Target, an HTH luxR-type domain-containing protein from Pedobacter antarcticus: MLQHRNQLTSNAGFIYQPIGNLIDPGLTRREMEIMSYISFPDKIIAALLNISIRTVINHSVSIRRKTGCLSKGELIRYAANKQIIN

Starting binder, a 122-residue nanobody: EVQLQASGGGFVQPGGSLRLSCAASGATSGTPYMGWFRQAPGKEREFVSAISRSGSGKHYYADSVKGRFTISRDNSKNTVYLQMNSLRAEDTATYYCAWVIRLSDGSLYIYWGQGTQVTVSS

This is the structural model for those sequences.
Amino acid sequence: MLQHRNQLTSNAGFIYQPIGNLIDPGLTRREMEIMSYISFPDKIIAALLNISIRTVINHSVSIRRKTGCLSKGELIRYAANKQIIN
Amino acid sequence: EVQLQASGGGFVQPGGSLRLSCAASGATSGTPYMGWFRQAPGKEREFVSAISRSGSGKHYYADSVKGRFTISRDNSKNTVYLQMNSLRAEDTATYYCAWVIRLSDGSLYIYWGQGTQVTVSS
Repeated sequence: MLQHRNQLTSNAGFIYQPIGNLIDPGLTRREMEIMSYISFPDKIIAALLNISIRTVINHSVSIRRKTGCLSKGELIRYAANKQIIN
Repeated sequence: EVQLQASGGGFVQPGGSLRLSCAASGATSGTPYMGWFRQAPGKEREFVSAISRSGSGKHYYADSVKGRFTISRDNSKNTVYLQMNSLRAEDTATYYCAWVIRLSDGSLYIYWGQGTQVTVSS
């Protein structure tokens, strides 16, 4: 029952494996697209995805609810930790 | 594939200036944005500036660099530049260029350069 905190000897037996954008299966396709560009300002994300900035903000609210992140800075950290961003 | 080559970093005293360049090679058509990020030791990579490839060139700046840094581009050379003036110790970081490319399946992807070190120190 060790949670992946300490661990990494052969006795721990588990490692994270990045699998691209499937690390967090609770996000929709559009939400994963937002997360792929989360390092950019919201205006640029909106332009990249050809959607309104309001839509980016609404998706960000949904993403925060699903991930438990409270801010854009936490989302960036989350995305990096899950290897959603390179 | 896109390959990015960034240059122009170095050591400079506070108040000094540097100009960064990032040249892209490969399949660069469909690039909506090019820009710069930076990362100081122990900190997360943060946005610095971006410029659109098309039109008159919309540009964006992080609040911490507005008025001191100027982004520009030369699309004929597939190159983006960052003029950094009035440099401060807190601008010390590895600077990474980024190019957003539209892939043939319509998806977008960010290519990152290798980084160039900027050190501002007396």

The target site combines helical residues, including E33, S36, Y37, I44 and L48, with loops carrying S39 to P41 and the tail, Q83 to N86. At the start, the binder's CDR1 lies against target I44, A47 and L48, and CDR3 covers target Y37 and F40, with framework aromatics alongside. Numbering is sequential along each chain and follows no antibody scheme.

All complexes here are models, so structures and binding outcomes are predictions, not measurements. Each mutant adds swaps to the best binder so far, called the reference.

## Mutant 1: S104P/I110F

Problem: Does S104P/I110F give better predicted affinity than the starting design has?

Solution: No, far poorer. In CDR3, S104 had no stable contact, while I110 rested on target Y37 and F40. The mutant cannot be placed reliably, so contacts offer no explanation, and neither swap can be blamed alone.

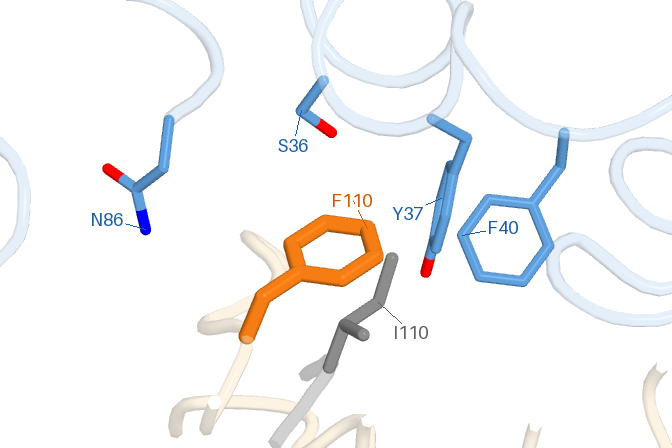
I110F near target S36, Y37, F40 and N86, with the old side chain gray, the new one orange and target residues blue. These views use one predicted model apiece and draw its polar contacts as dashes; the description keeps to bonds found in a majority of the models.

## Mutant 2: Y33D/G55S

Problem: Does Y33D/G55S push predicted affinity up or down?

Solution: Up, by a lot, making this the reference. CDR1's Y33 lay against target I44, A47 and L48. The binder now sits differently, with D33 touching target Y37 and L48 and hydrogen-bonding to that tyrosine. A carboxylate suits a tyrosine hydroxyl, which may explain the gain. CDR2 position 55 has no lasting contact either way, though an indirect effect is possible.

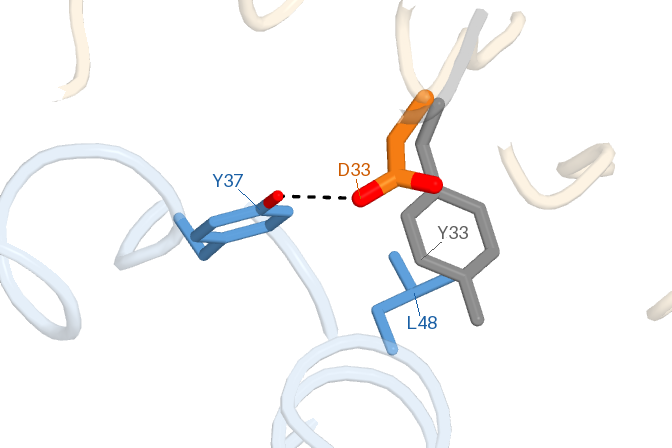
Y33D with target Y37 and L48, the old binder overlaid on the new pose.

## Mutant 3: G35Y/L108E

Problem: Following G35Y/L108E, how does the binder compare with the reference?

Solution: It is predicted to bind far worse. CDR1's G35 grazed target F40, while CDR3's L108 lay against target E33 and Y37. No dependable pose emerges, but tyrosine may crowd the space glycine left open, and glutamate may repel target E33.

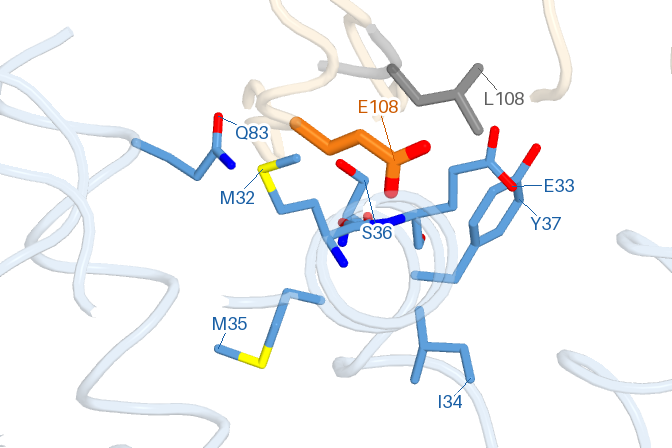
L108E overlaid on the earlier pose, near target E33, S36 and Y37.

## Mutant 4: Y109K/I110F

Problem: Any binding penalty from Y109K/I110F?

Solution: None; it's a predicted bonus, and both CDR3 swaps stay. I110 only skimmed the target, whereas F110 nestles against target S39, F40 and I85 and forms backbone-to-backbone hydrogen bonds with I84 and N86. Binder K109 gives up tyrosine's hydrogen bonds to target Q83 but still touches N86, which binder Y111 and W112 now engage too.

The larger ring plausibly helps seat CDR3 along the tail, outweighing losses such as binder R102's salt bridge to target E33. I110F also appeared in mutant 1, so its partner swap or the surrounding pose seems to matter.

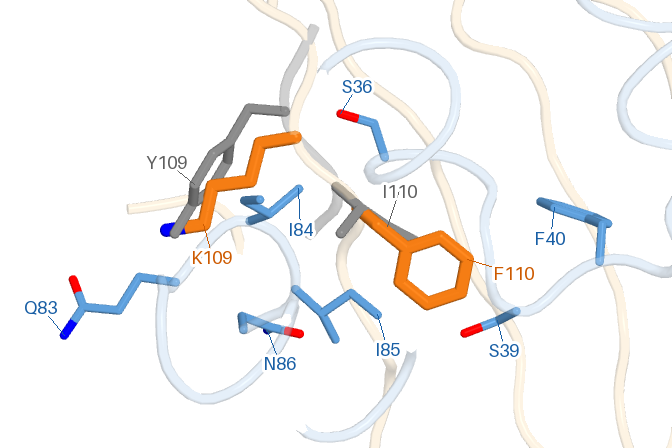
Y109K/I110F with target S36, S39, F40 and Q83 to N86.

## Mutant 5: A50G/K109L

Problem: What's the verdict on A50G/K109L?

Solution: Unfavorable, with much weaker predicted binding. CDR2's A50 brushed target F40 and I44, and binder K109 touched target N86. The mutant's placement is uncertain. Glycine may loosen the backbone, or leucine may suit the polar tail end poorly.

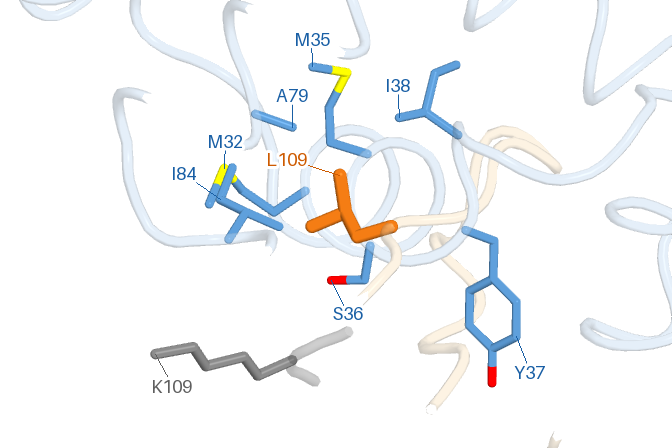
K109L overlaid on the earlier pose, with target residues including M32, S36 and I84.

## Mutant 6: R53S/G106E

Problem: What's the binding verdict on R53S/G106E?

Solution: Unfavorable: weaker predicted binding. CDR2 position 53 loses its light touch on target Y37. CDR3's E106 gains a backbone hydrogen bond to target R29, but no salt bridge appears despite their opposite charges. Binder W112 replaces K109 in packing against target N86, suggesting a small rearrangement at the tail.

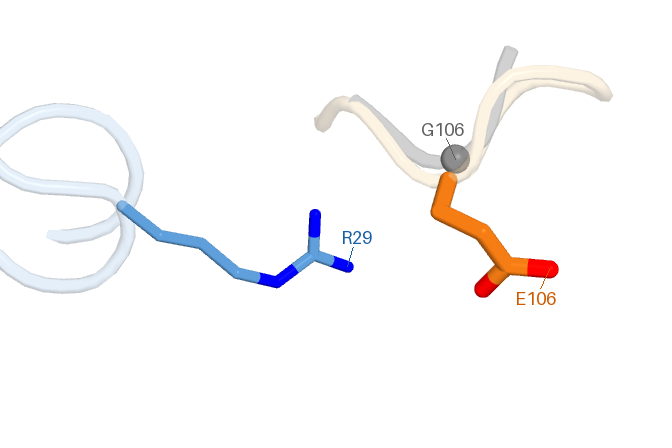
G106E beside target R29.

## Mutant 7: S52T/L108I

Problem: Does S52T/L108I give better predicted affinity than the reference has?

Solution: No, far poorer. CDR2 position 52 still just grazes target L48. Binder I108 touches target E33 and S36 but lacks leucine's backbone hydrogen bond to S36, and framework Y60 leaves target L48. Both new side chains branch next to the backbone, which may disturb the fit.

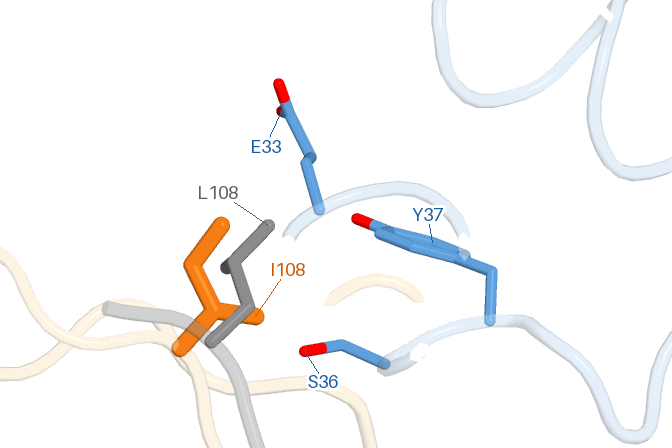
L108I with target E33, S36 and Y37.

## Mutant 8: G106L/L108Y

Problem: Which way does G106L/L108Y move predicted affinity?

Solution: Down. Binder L106, like glycine, hardly reaches target R29. Binder Y108 keeps leucine's contacts and adds target Y37, but binder F110 loses its backbone bond to target I84, and K109 leaves target N86. Extra bulk against the helix may pull CDR3 from the tail.

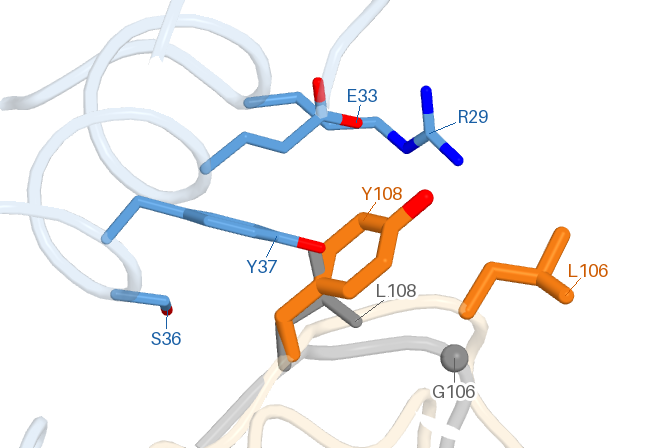
G106L/L108Y with target R29, E33, S36 and Y37.

## Mutant 9: V100H/Y111W

Problem: After V100H/Y111W, how does binding compare with the reference?

Solution: It is predicted to be far worse. CDR3's V100 leaned on target Y37, and histidine adds hydrogen bonds to target S36 and Y37. Binder W111 still touches target N86. However, the backbone bonds from binder L108 to target S36 and binder F110 to target I84 disappear, so the new bonds may displace more useful ones.

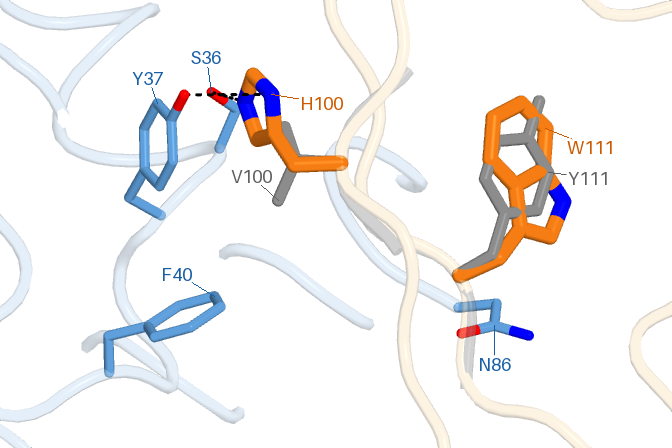
V100H/Y111W with target S36, Y37, F40 and N86.

## Mutant 10: L108M/F110W

Problem: Any binding penalty from L108M/F110W?

Solution: Yes, a large predicted penalty. Binder L108 met target E33 and S36, and F110 fitted against target S39, F40 and I85. Tryptophan may be too large there, but without a trustworthy pose that is a guess, and methionine could contribute.

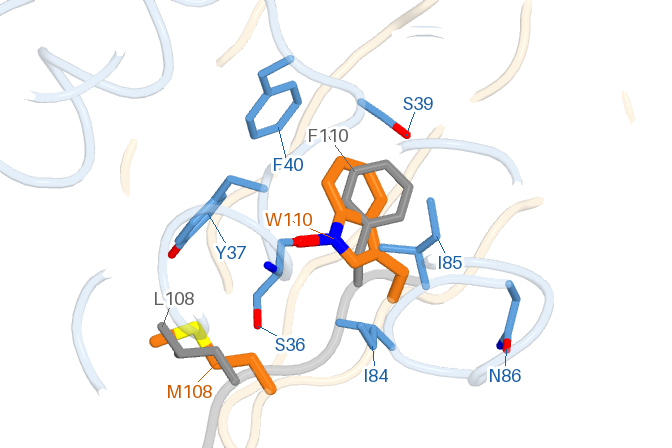
L108M/F110W near target S36, Y37, S39, F40 and I85.

## Mutant 11: K109E/F110Q

Problem: What's the verdict on K109E/F110Q?

Solution: Unfavorable, with weaker binding expected. Binder E109 hydrogen-bonds to target N86. Binder Q110 keeps the backbone bonds to the tail and adds hydrogen bonds to target S36 and S39, but no longer packs against F40. Framework Y60 also leaves target L48. Polar contacts seem a poor trade for this hydrophobic packing.

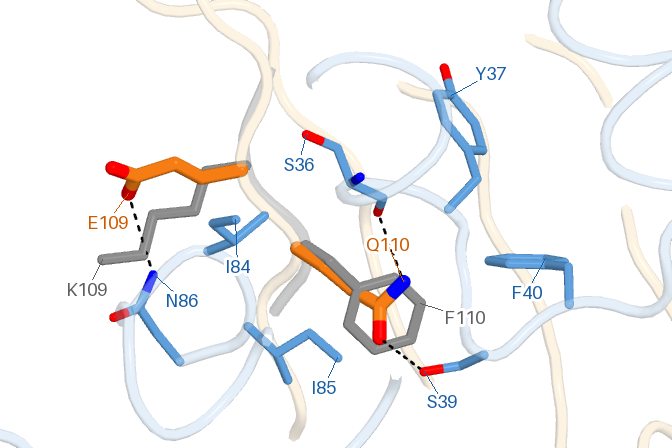
K109E/F110Q near target S36, S39, F40 and N86, the old binder overlaid on the new pose.

## Mutant 12: R53I/F110W

Problem: What's the binding verdict on R53I/F110W?

Solution: Unfavorable: far weaker predicted binding. Binder R53 only brushed target Y37, while F110 bridged target F40 and the tail. Both mutants carrying W110 lack a reliable pose, strengthening the suspicion that it is oversized, though neither tests it alone.

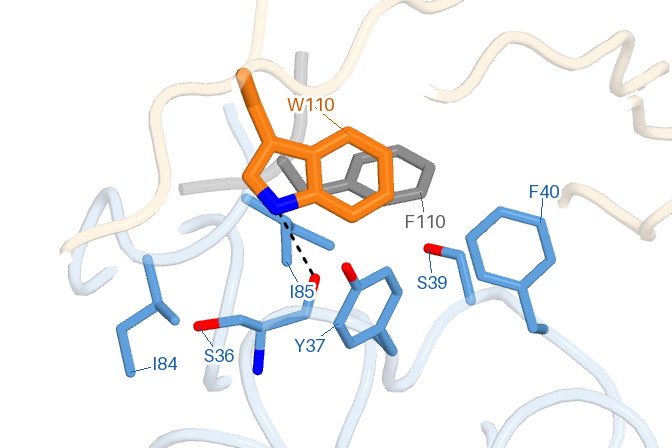
F110W with target S36, Y37, S39, F40, I84 and I85.

## Mutant 13: D33L/G106Q

Problem: Does D33L/G106Q improve on the reference's predicted affinity?

Solution: No, it is much poorer. Leucine cannot make binder D33's side-chain hydrogen bond to target Y37, a plausible cause. Yet no clear pose emerges, and replacing binder G106, at the fringe near target R29, may also cost useful flexibility.

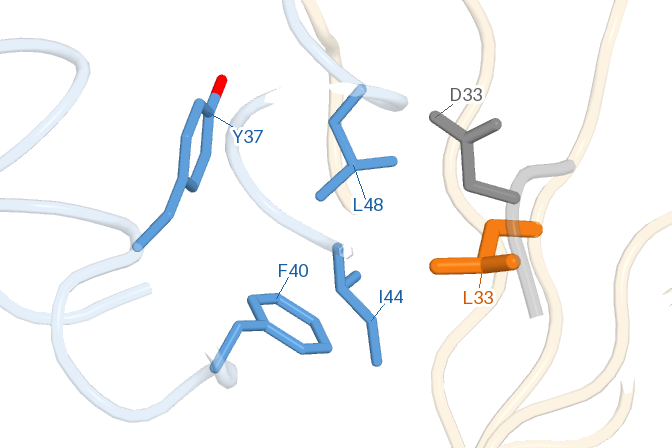
D33L with target Y37, F40, I44 and L48.

## Mutant 14: G57A/L103R

Problem: Would you expect G57A/L103R to push affinity up or down?

Solution: Up, in the prediction, and this becomes the reference. Neither CDR2 position 57 nor CDR3 position 103 holds a target contact before or after, so contacts don't explain the gain.

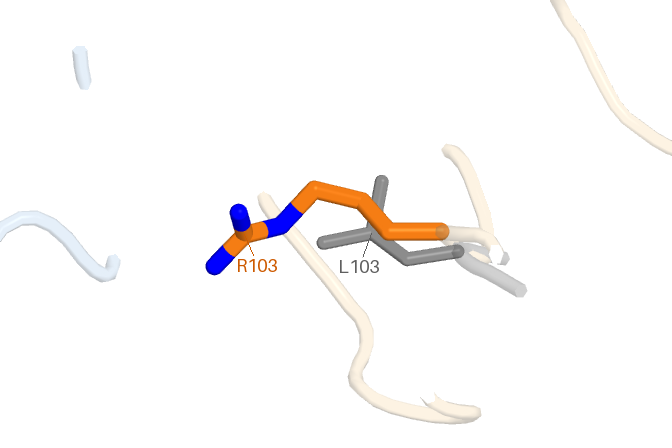
L103R, with no target residue close enough to draw.

## Mutant 15: V100P/F110D

Problem: Following V100P/F110D, how does the binder compare with the reference?

Solution: It is predicted to bind far worse. Binder P100 touches target S36 and F40 as well as Y37. But binder D110 loses the packing against target S39 and F40 and the backbone bond to N86, while binder L108 loses its bond to target S36. Aspartate probably suits this largely nonpolar spot badly, and proline may distort CDR3.

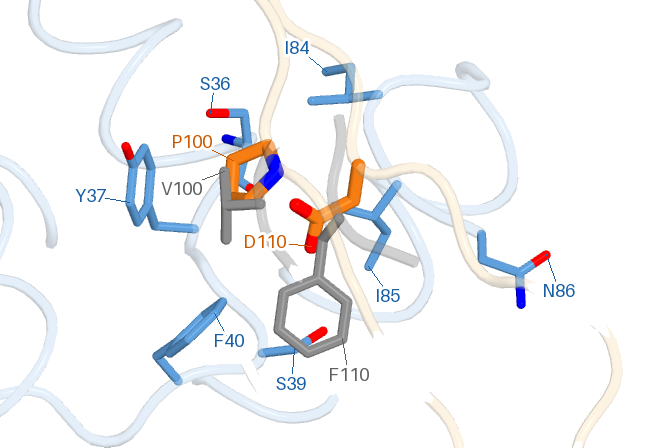
V100P/F110D near target S36, Y37, S39, F40 and I84 to N86.

## Mutant 16: A50L/Y111M

Problem: Any binding penalty from A50L/Y111M?

Solution: Yes, a large one is predicted. Binder L50 presses against target F40 and L48, where alanine made only glancing contact with F40 and I44. Meanwhile, binder D33 loses target L48, and neither M111 nor K109 holds target N86. Leucine may act as a wedge, and methionine may replace the tyrosine ring poorly.

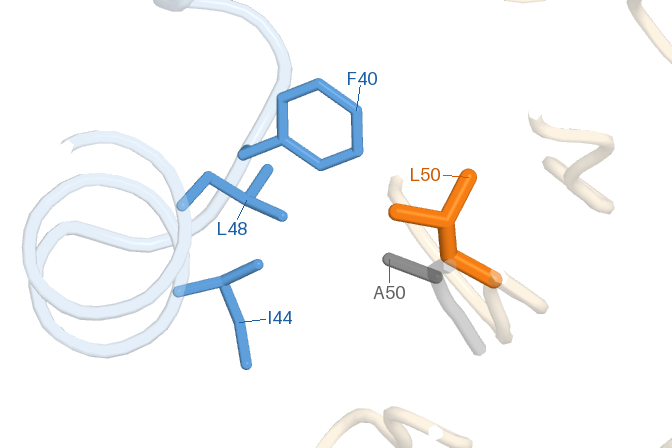
A50L with target F40, I44 and L48.

## What this target wants

The best design is mutant 14, carrying Y33D/G55S/G57A/L103R/Y109K/I110F. Its interface is confidently modeled, and it is predicted to bind far better than the start.

Final sequence: EVQLQASGGGFVQPGGSLRLSCAASGATSGTPDMGWFRQAPGKEREFVSAISRSSSAKHYYADSVKGRFTISRDNSKNTVYLQMNSLRAEDTATYYCAWVIRRSDGSLKFYWGQGTQVTVSS

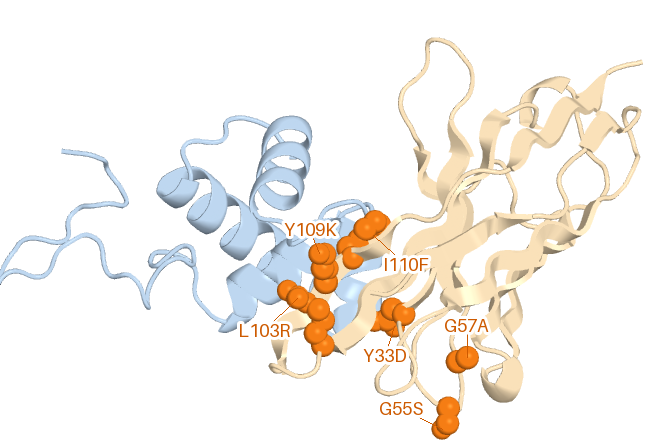
The final complex, target pale blue and binder pale orange, with side chains that differ from the start as orange spheres.

Because the swaps came in pairs, preferences at single positions are inferences. The predictions favor a small hydrogen-bond acceptor at binder position 33, facing target Y37, and phenylalanine at 110, against target S39, F40 and I85. Framework aromatics F37, F47 and Y60 cover the target patch from S39 to L48.

They also favor preserving CDR3's backbone hydrogen bonds, from L108 to target S36 and from F110 to target I84 and N86, with binder K109, Y111 and W112 gathered around target N86. The best design keeps small residues at binder positions 35, 50 and 106, and valine at 100.

The predictions discourage tryptophan or polar side chains at 110, replacements for L108, and extra contacts that come at the expense of those backbone bonds or the aromatic packing against target F40.